User: The target is programmed cell death protein 5: MADDELEAIRAKRMAELQQQMGGGEASQHREQQEEMKRRESEMKNQMLSQILDQQARARLNSIALVKPEKAKMVEGMLIQMASKGQLGGKIGDAQLVSMV

The starting antibody Fv, numbered sequentially along each chain, is: VH: QVQLTESGPGLVAPSQSLSITCTVSGFSRTSKHIHWVRQPPGKGLEWLVVIHAADIIMYNSALKSRLSISKDNSKSQVFLKMNSLQTDDTAMYYCARGEAMEYWGQGTTLTVSS VL: DIELTQSPATLSVTPGDSVSLSCRASQSVSNYFHWYQQKSHESPRLLIKYISTLESGIPSRFSGSGSGTDFTLSINSVETEDFGMYFCQQSLYGVVTFGGGTKLEIK

Expert: All structures and binding changes here are computational predictions, not observations.

User: What does heavy-chain M58T do?

Expert: Predicted affinity decreases. In CDR-H2, M58 lies against the target's Q46 and M47, and with threonine the model cannot place the antibody reliably. A short, branched side chain probably lacks methionine's reach.

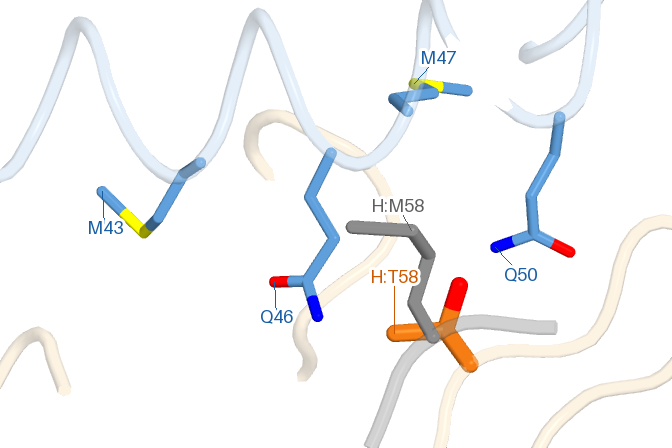
Heavy-chain M58T near target M43, Q46, M47 and Q50, with the old side chain gray, the new one orange and the target's residues blue. Throughout, dashed lines are the polar contacts of just the one model drawn; some don't hold up in repeat predictions, and the text doesn't count them.

User: And light-chain L92M?

Expert: It decreases predicted affinity. This CDR-L3 leucine has no consistent contact with the target, so the contacts do not explain why methionine leaves the binding mode uncertain.

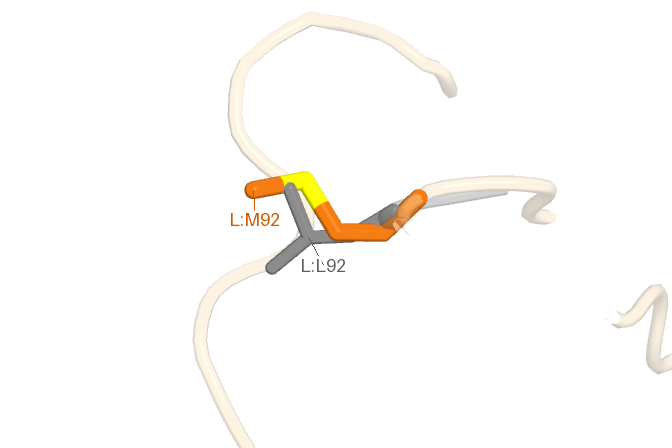
Light-chain L92M, with no target residue close enough to show.

User: What about heavy-chain H33Y?

Expert: Predicted affinity decreases sharply. The CDR-H1 histidine hydrogen-bonds to the backbone of target S83, while the variant has no dependable placement. Tyrosine may be too long to fit that bond's geometry.

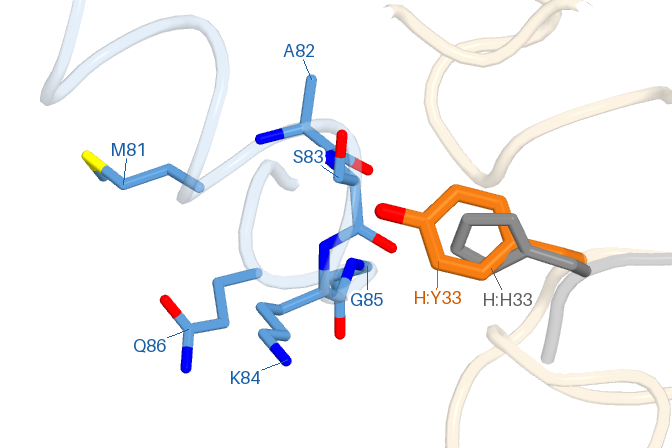
Heavy-chain H33Y overlaid on the baseline pose, near target A82, S83, K84 and G85.

User: Suppose heavy-chain H33N comes with light-chain L92N.

Expert: Predicted affinity increases greatly, and this pair becomes the baseline. Heavy-chain N33 keeps the bond to the target's S83 backbone using a compact amide, and light-chain N92 now grazes target E40 and M43.

Elsewhere, heavy-chain I56 gains packing against target M47 and I51, and heavy-chain M58 against target M43. Heavy-chain H52 loses its hydrogen bond to the target's A82 backbone, light-chain Q27 its bond to target E40, and light-chain I2 its contact with target M43. Better hydrophobic packing may outweigh these losses, but neither mutation can be credited alone.

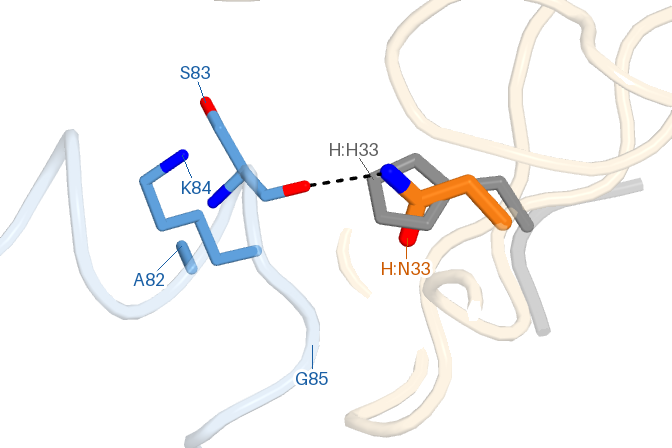
Heavy-chain H33N beside target A82, S83, K84 and G85.

User: How does heavy-chain A54D with light-chain Y93L fare?

Expert: There is a large decrease in predicted affinity, with no reliable complex. Heavy-chain A54 in CDR-H2 rests on target L87, and light-chain Y93 in CDR-L3 lies against target E40, M43, K44 and I79. A charge beside leucine or the loss of the broad ring could each be responsible.

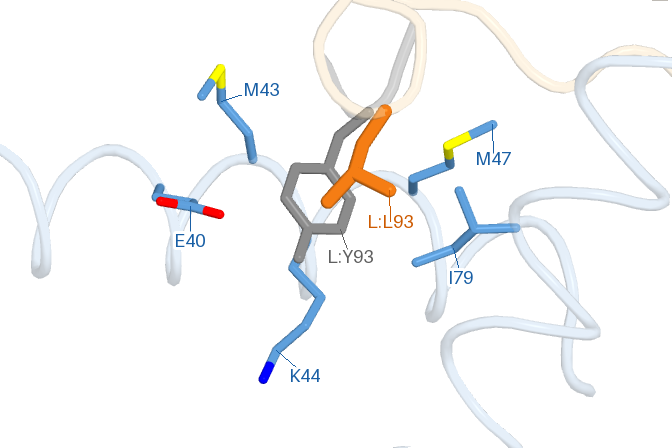
Light-chain Y93L overlaid on the baseline pose, among target E40, M43, K44 and I79.

User: And light-chain F33L together with N92M?

Expert: Predicted affinity decreases steeply, and the docking becomes uncertain. Light-chain F33 in CDR-L1 makes no lasting target contact, and N92 only brushes target E40 and M43. Such faint contacts explain little, though F33 might support its loop.

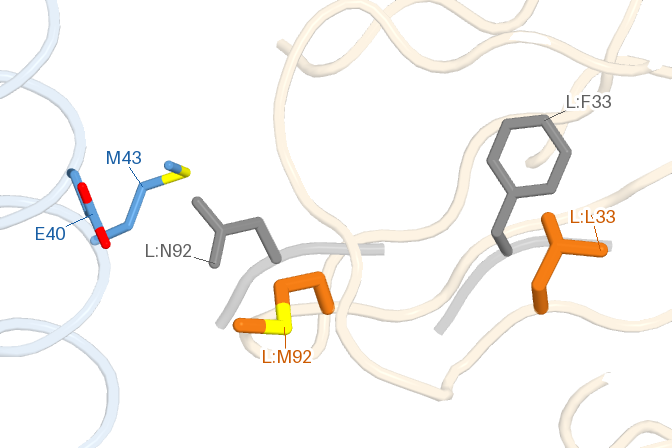
Light-chain F33L and N92M, with target E40 and M43.

User: What happens with light-chain Y93R?

Expert: Predicted affinity decreases by a wide margin. Arginine could in principle pair with target E40, yet no convincing arrangement emerges. It probably cannot replace the ring's packing against target M43 and I79.

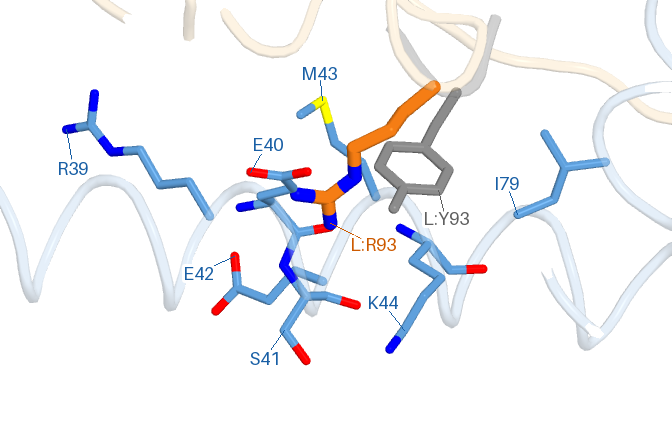
Light-chain Y93R overlaid on the baseline pose, near target E40, M43, K44 and I79.

User: And the opposite charge, light-chain Y93E?

Expert: This also greatly decreases predicted affinity. Despite a possible partner in target K44, the complex is unresolved. Together, the two charged variants suggest that this patch needs tyrosine's broad surface more than an ion pair.

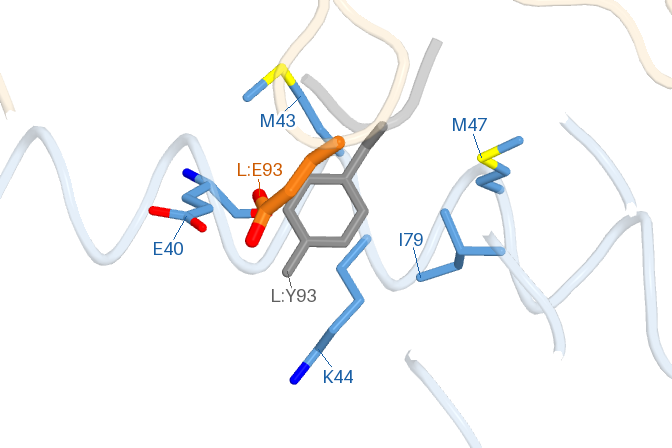
Light-chain Y93E overlaid on the baseline pose, near target E40, M43, K44 and I79.

User: What does heavy-chain A54R do?

Expert: Predicted affinity decreases sharply. Alanine's methyl group sits against L87 in a target loop, and arginine yields no trustworthy placement. The spot may be too tight or too nonpolar for a charged side chain, which would fit the earlier aspartate variant too.

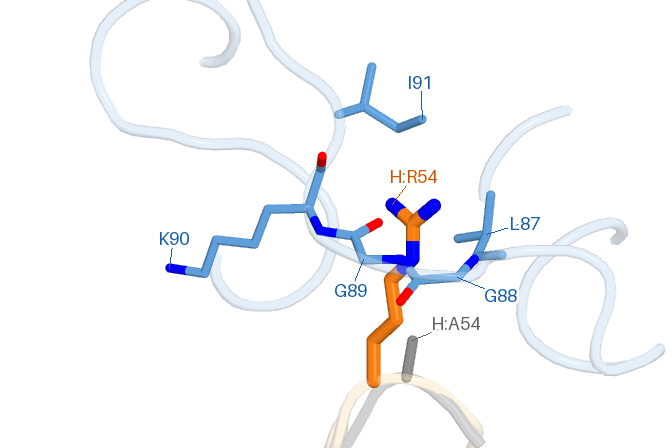
Heavy-chain A54R overlaid on the baseline pose, beside target L87, G88, G89 and K90.

User: How about heavy-chain I56L?

Expert: The decrease in predicted affinity is large. In CDR-H2, I56 nestles against target M47, Q50 and I51, whereas leucine leaves the fit in doubt. The two are equally large and similarly hydrophobic, so isoleucine's branching near the backbone probably matters.

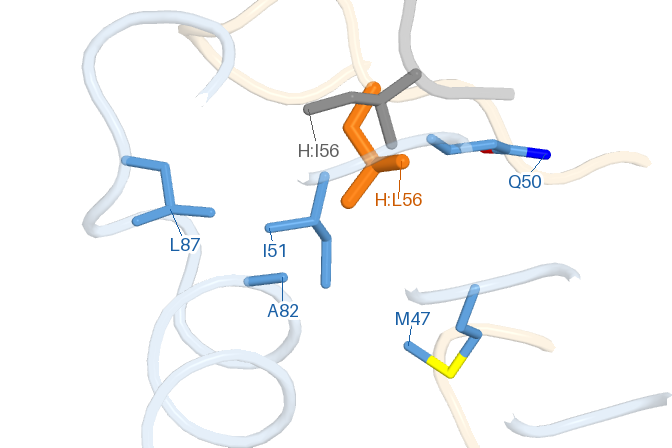
Heavy-chain I56L among target M47, Q50, I51, A82 and L87.

User: And heavy-chain D55T plus E99M?

Expert: Together they strongly decrease predicted affinity, and the model finds no settled complex. Heavy-chain D55 only skims target Q50, but E99 in CDR-H3 lies against target S83 and K84 and forms a salt bridge with that lysine. Methionine cannot make this bridge, a plausible cause, although the pair does not isolate it.

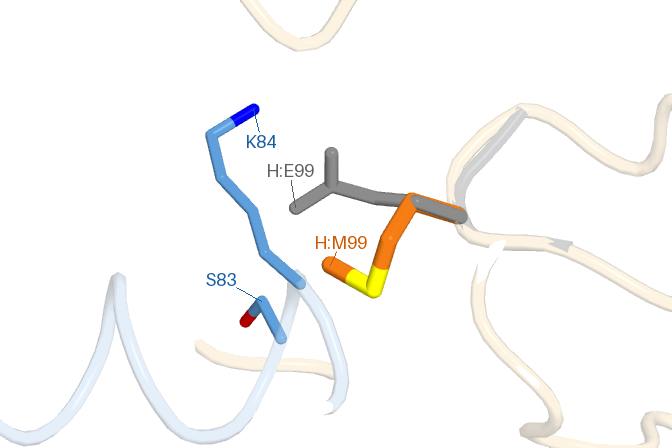
Heavy-chain E99M overlaid on the baseline pose, beside target S83 and K84.

User: What about heavy-chain S31V?

Expert: Predicted affinity decreases. The CDR-H1 serine sits against target K84, and valine keeps no regular contact. A small polar group may suit that edge better.

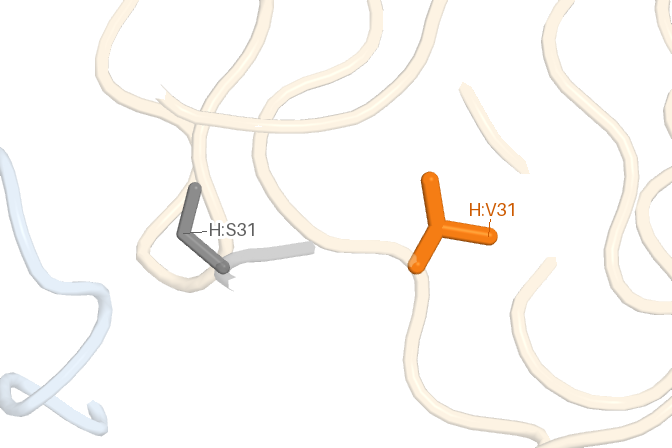
Heavy-chain S31V, with the baseline antibody overlaid on the new pose and no target residue in range.

User: And heavy-chain S31E with light-chain V95I?

Expert: This pair decreases predicted affinity. Heavy-chain E31 loses serine's contact with target K84 and just grazes target G85, while light-chain I95 in CDR-L3 meets target M43 as valine does. Light-chain Y93 gains a hydrogen bond to target E40, but heavy-chain I56 and M58 lose contact with target M47 and M43, respectively. The lost packing may explain the result, though neither mutation can be singled out.

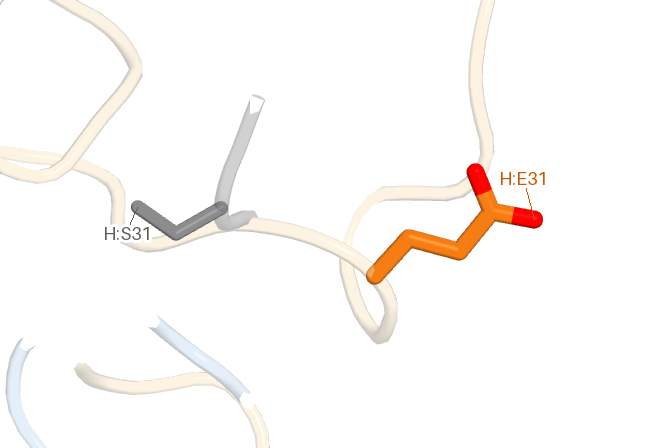
Heavy-chain S31E, with the baseline antibody overlaid on the new pose and no target residue in range.

User: What does heavy-chain H52M do?

Expert: Predicted affinity increases, making this the new baseline. The CDR-H2 histidine, already without its original hydrogen bond, only brushes target M47, A82 and S83, while methionine packs against them all. Its flexible, nonpolar chain probably fills the space better, even though heavy-chain I56 loses contact with target M47.

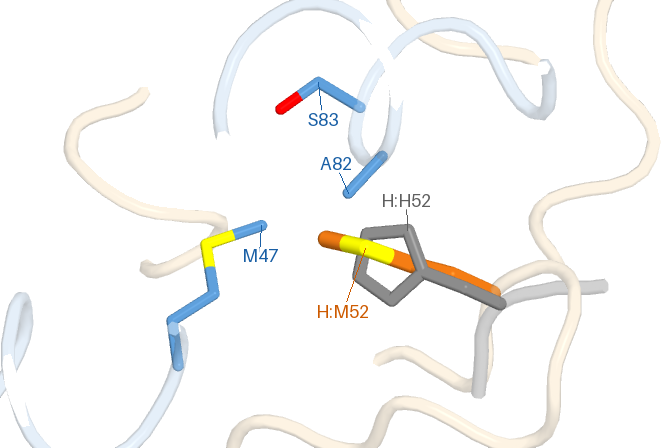
Heavy-chain H52M with target M47, A82 and S83.

User: And heavy-chain D55G?

Expert: Predicted affinity is about the same, so the baseline stays. Either residue makes only glancing contact with target Q50, suggesting that this CDR-H2 side chain contributes little. Heavy-chain E99 gains a hydrogen bond to target S83, without a clear benefit.

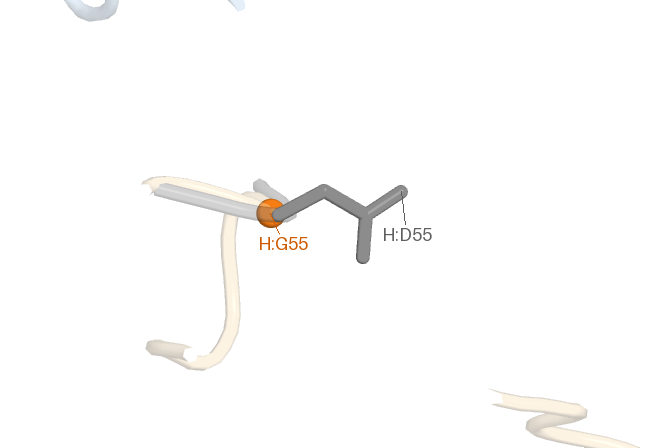
Heavy-chain D55G, with no target residue close enough to show.

User: How about heavy-chain I57Q with light-chain Q27L?

Expert: Predicted affinity holds roughly steady, and neither mutation is kept. Heavy-chain position 57 bonds to target Q50 through its own backbone, which glutamine also supplies. In CDR-L1, leucine lies against target M36 as Q27 does. Heavy-chain E99 trades packing on target K84 for a hydrogen bond to target S83.

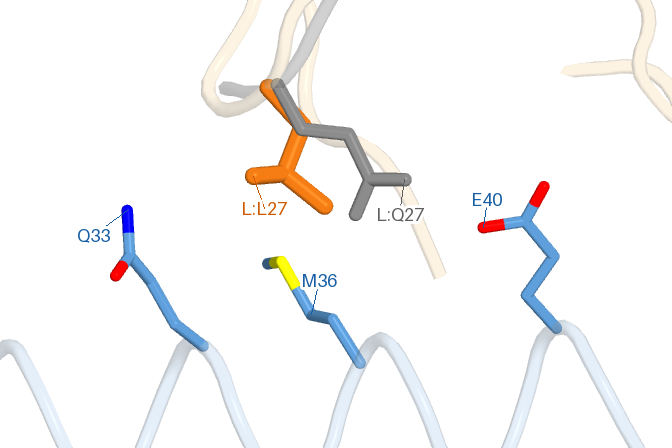
Light-chain Q27L near target Q33, M36 and E40.

User: What happens with light-chain Y32W?

Expert: It increases predicted affinity and joins the baseline. The CDR-L1 tyrosine only skims target Q80, S83 and K84, whereas tryptophan settles against S83 and K84. Its larger ring probably covers this helix end better, although heavy-chain E99 stops packing against target S83.

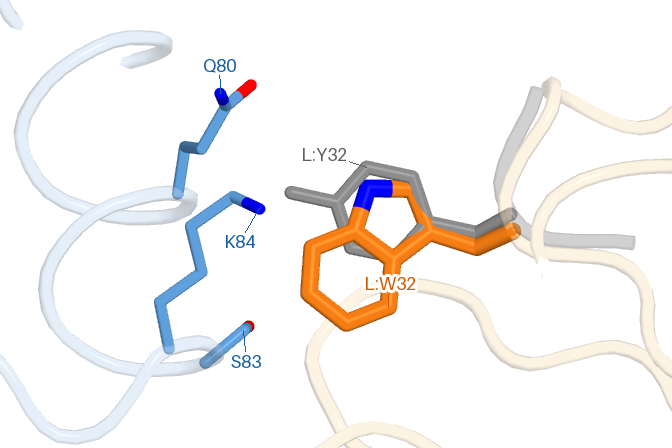
Light-chain Y32W beside target Q80, S83 and K84.

User: And heavy-chain I56N with light-chain V95P?

Expert: Predicted affinity decreases sharply, with no credible binding mode. Heavy-chain I56 rests against target Q50 and I51, and light-chain V95 against target M43. Asparagine puts a polar group on a partly hydrophobic patch, and proline may reshape CDR-L3, so either could be responsible.

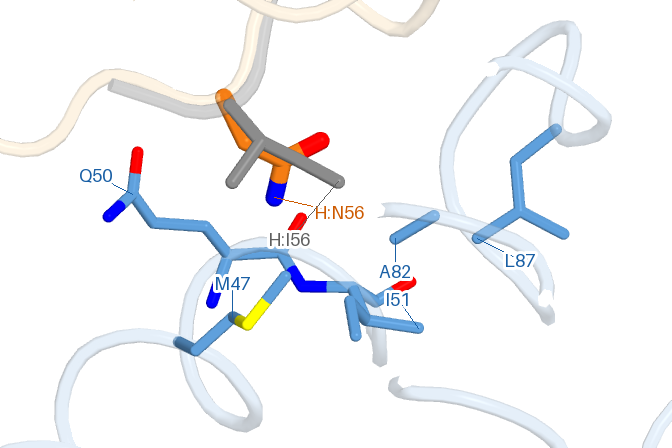
Heavy-chain I56N overlaid on the baseline pose, near target M47, Q50 and I51.

User: Which design is best overall?

Expert: The one carrying heavy-chain H33N and H52M with light-chain Y32W and L92N. Its predicted affinity is far above the start's, and its interface is modelled with confidence.

Its sequence is: VH: QVQLTESGPGLVAPSQSLSITCTVSGFSRTSKNIHWVRQPPGKGLEWLVVIMAADIIMYNSALKSRLSISKDNSKSQVFLKMNSLQTDDTAMYYCARGEAMEYWGQGTTLTVSS VL: DIELTQSPATLSVTPGDSVSLSCRASQSVSNWFHWYQQKSHESPRLLIKYISTLESGIPSRFSGSGSGTDFTLSINSVETEDFGMYFCQQSNYGVVTFGGGTKLEIK

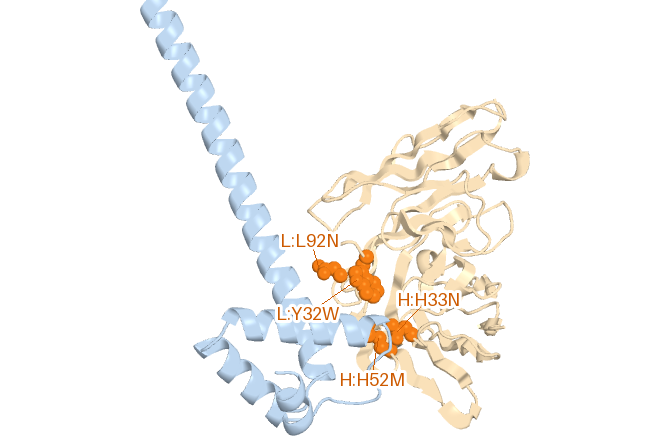
The final complex, with the target pale blue, the antibody pale orange and the side chains that differ from the start as orange spheres.

User: What does this target want from a binder?

Expert: The predictions favor well-shaped packing along the target helix spanning M43 to I51. That means a broad aromatic at light-chain 93, whose tyrosine also hydrogen-bonds to target E40, with isoleucine at heavy-chain 56 and flexible, nonpolar methionines at heavy-chain 52 and 58.

Around target S83 and K84, they favor a compact hydrogen-bonding group at heavy-chain 33, serine at heavy-chain 31 and tryptophan at light-chain 32. Heavy-chain E99 appears worth keeping for its salt bridge, and heavy-chain 54 should stay small against target L87. Asparagine at light-chain 92 is supported only as part of a pair. Heavy-chain 55 and 57 and light-chain 27 tolerate the substitutions tried.

The predictions argue against charges at light-chain 93 or heavy-chain 54, tyrosine at heavy-chain 33, methionine at light-chain 92, threonine at heavy-chain 58, and even the seemingly mild swap to leucine at heavy-chain 56.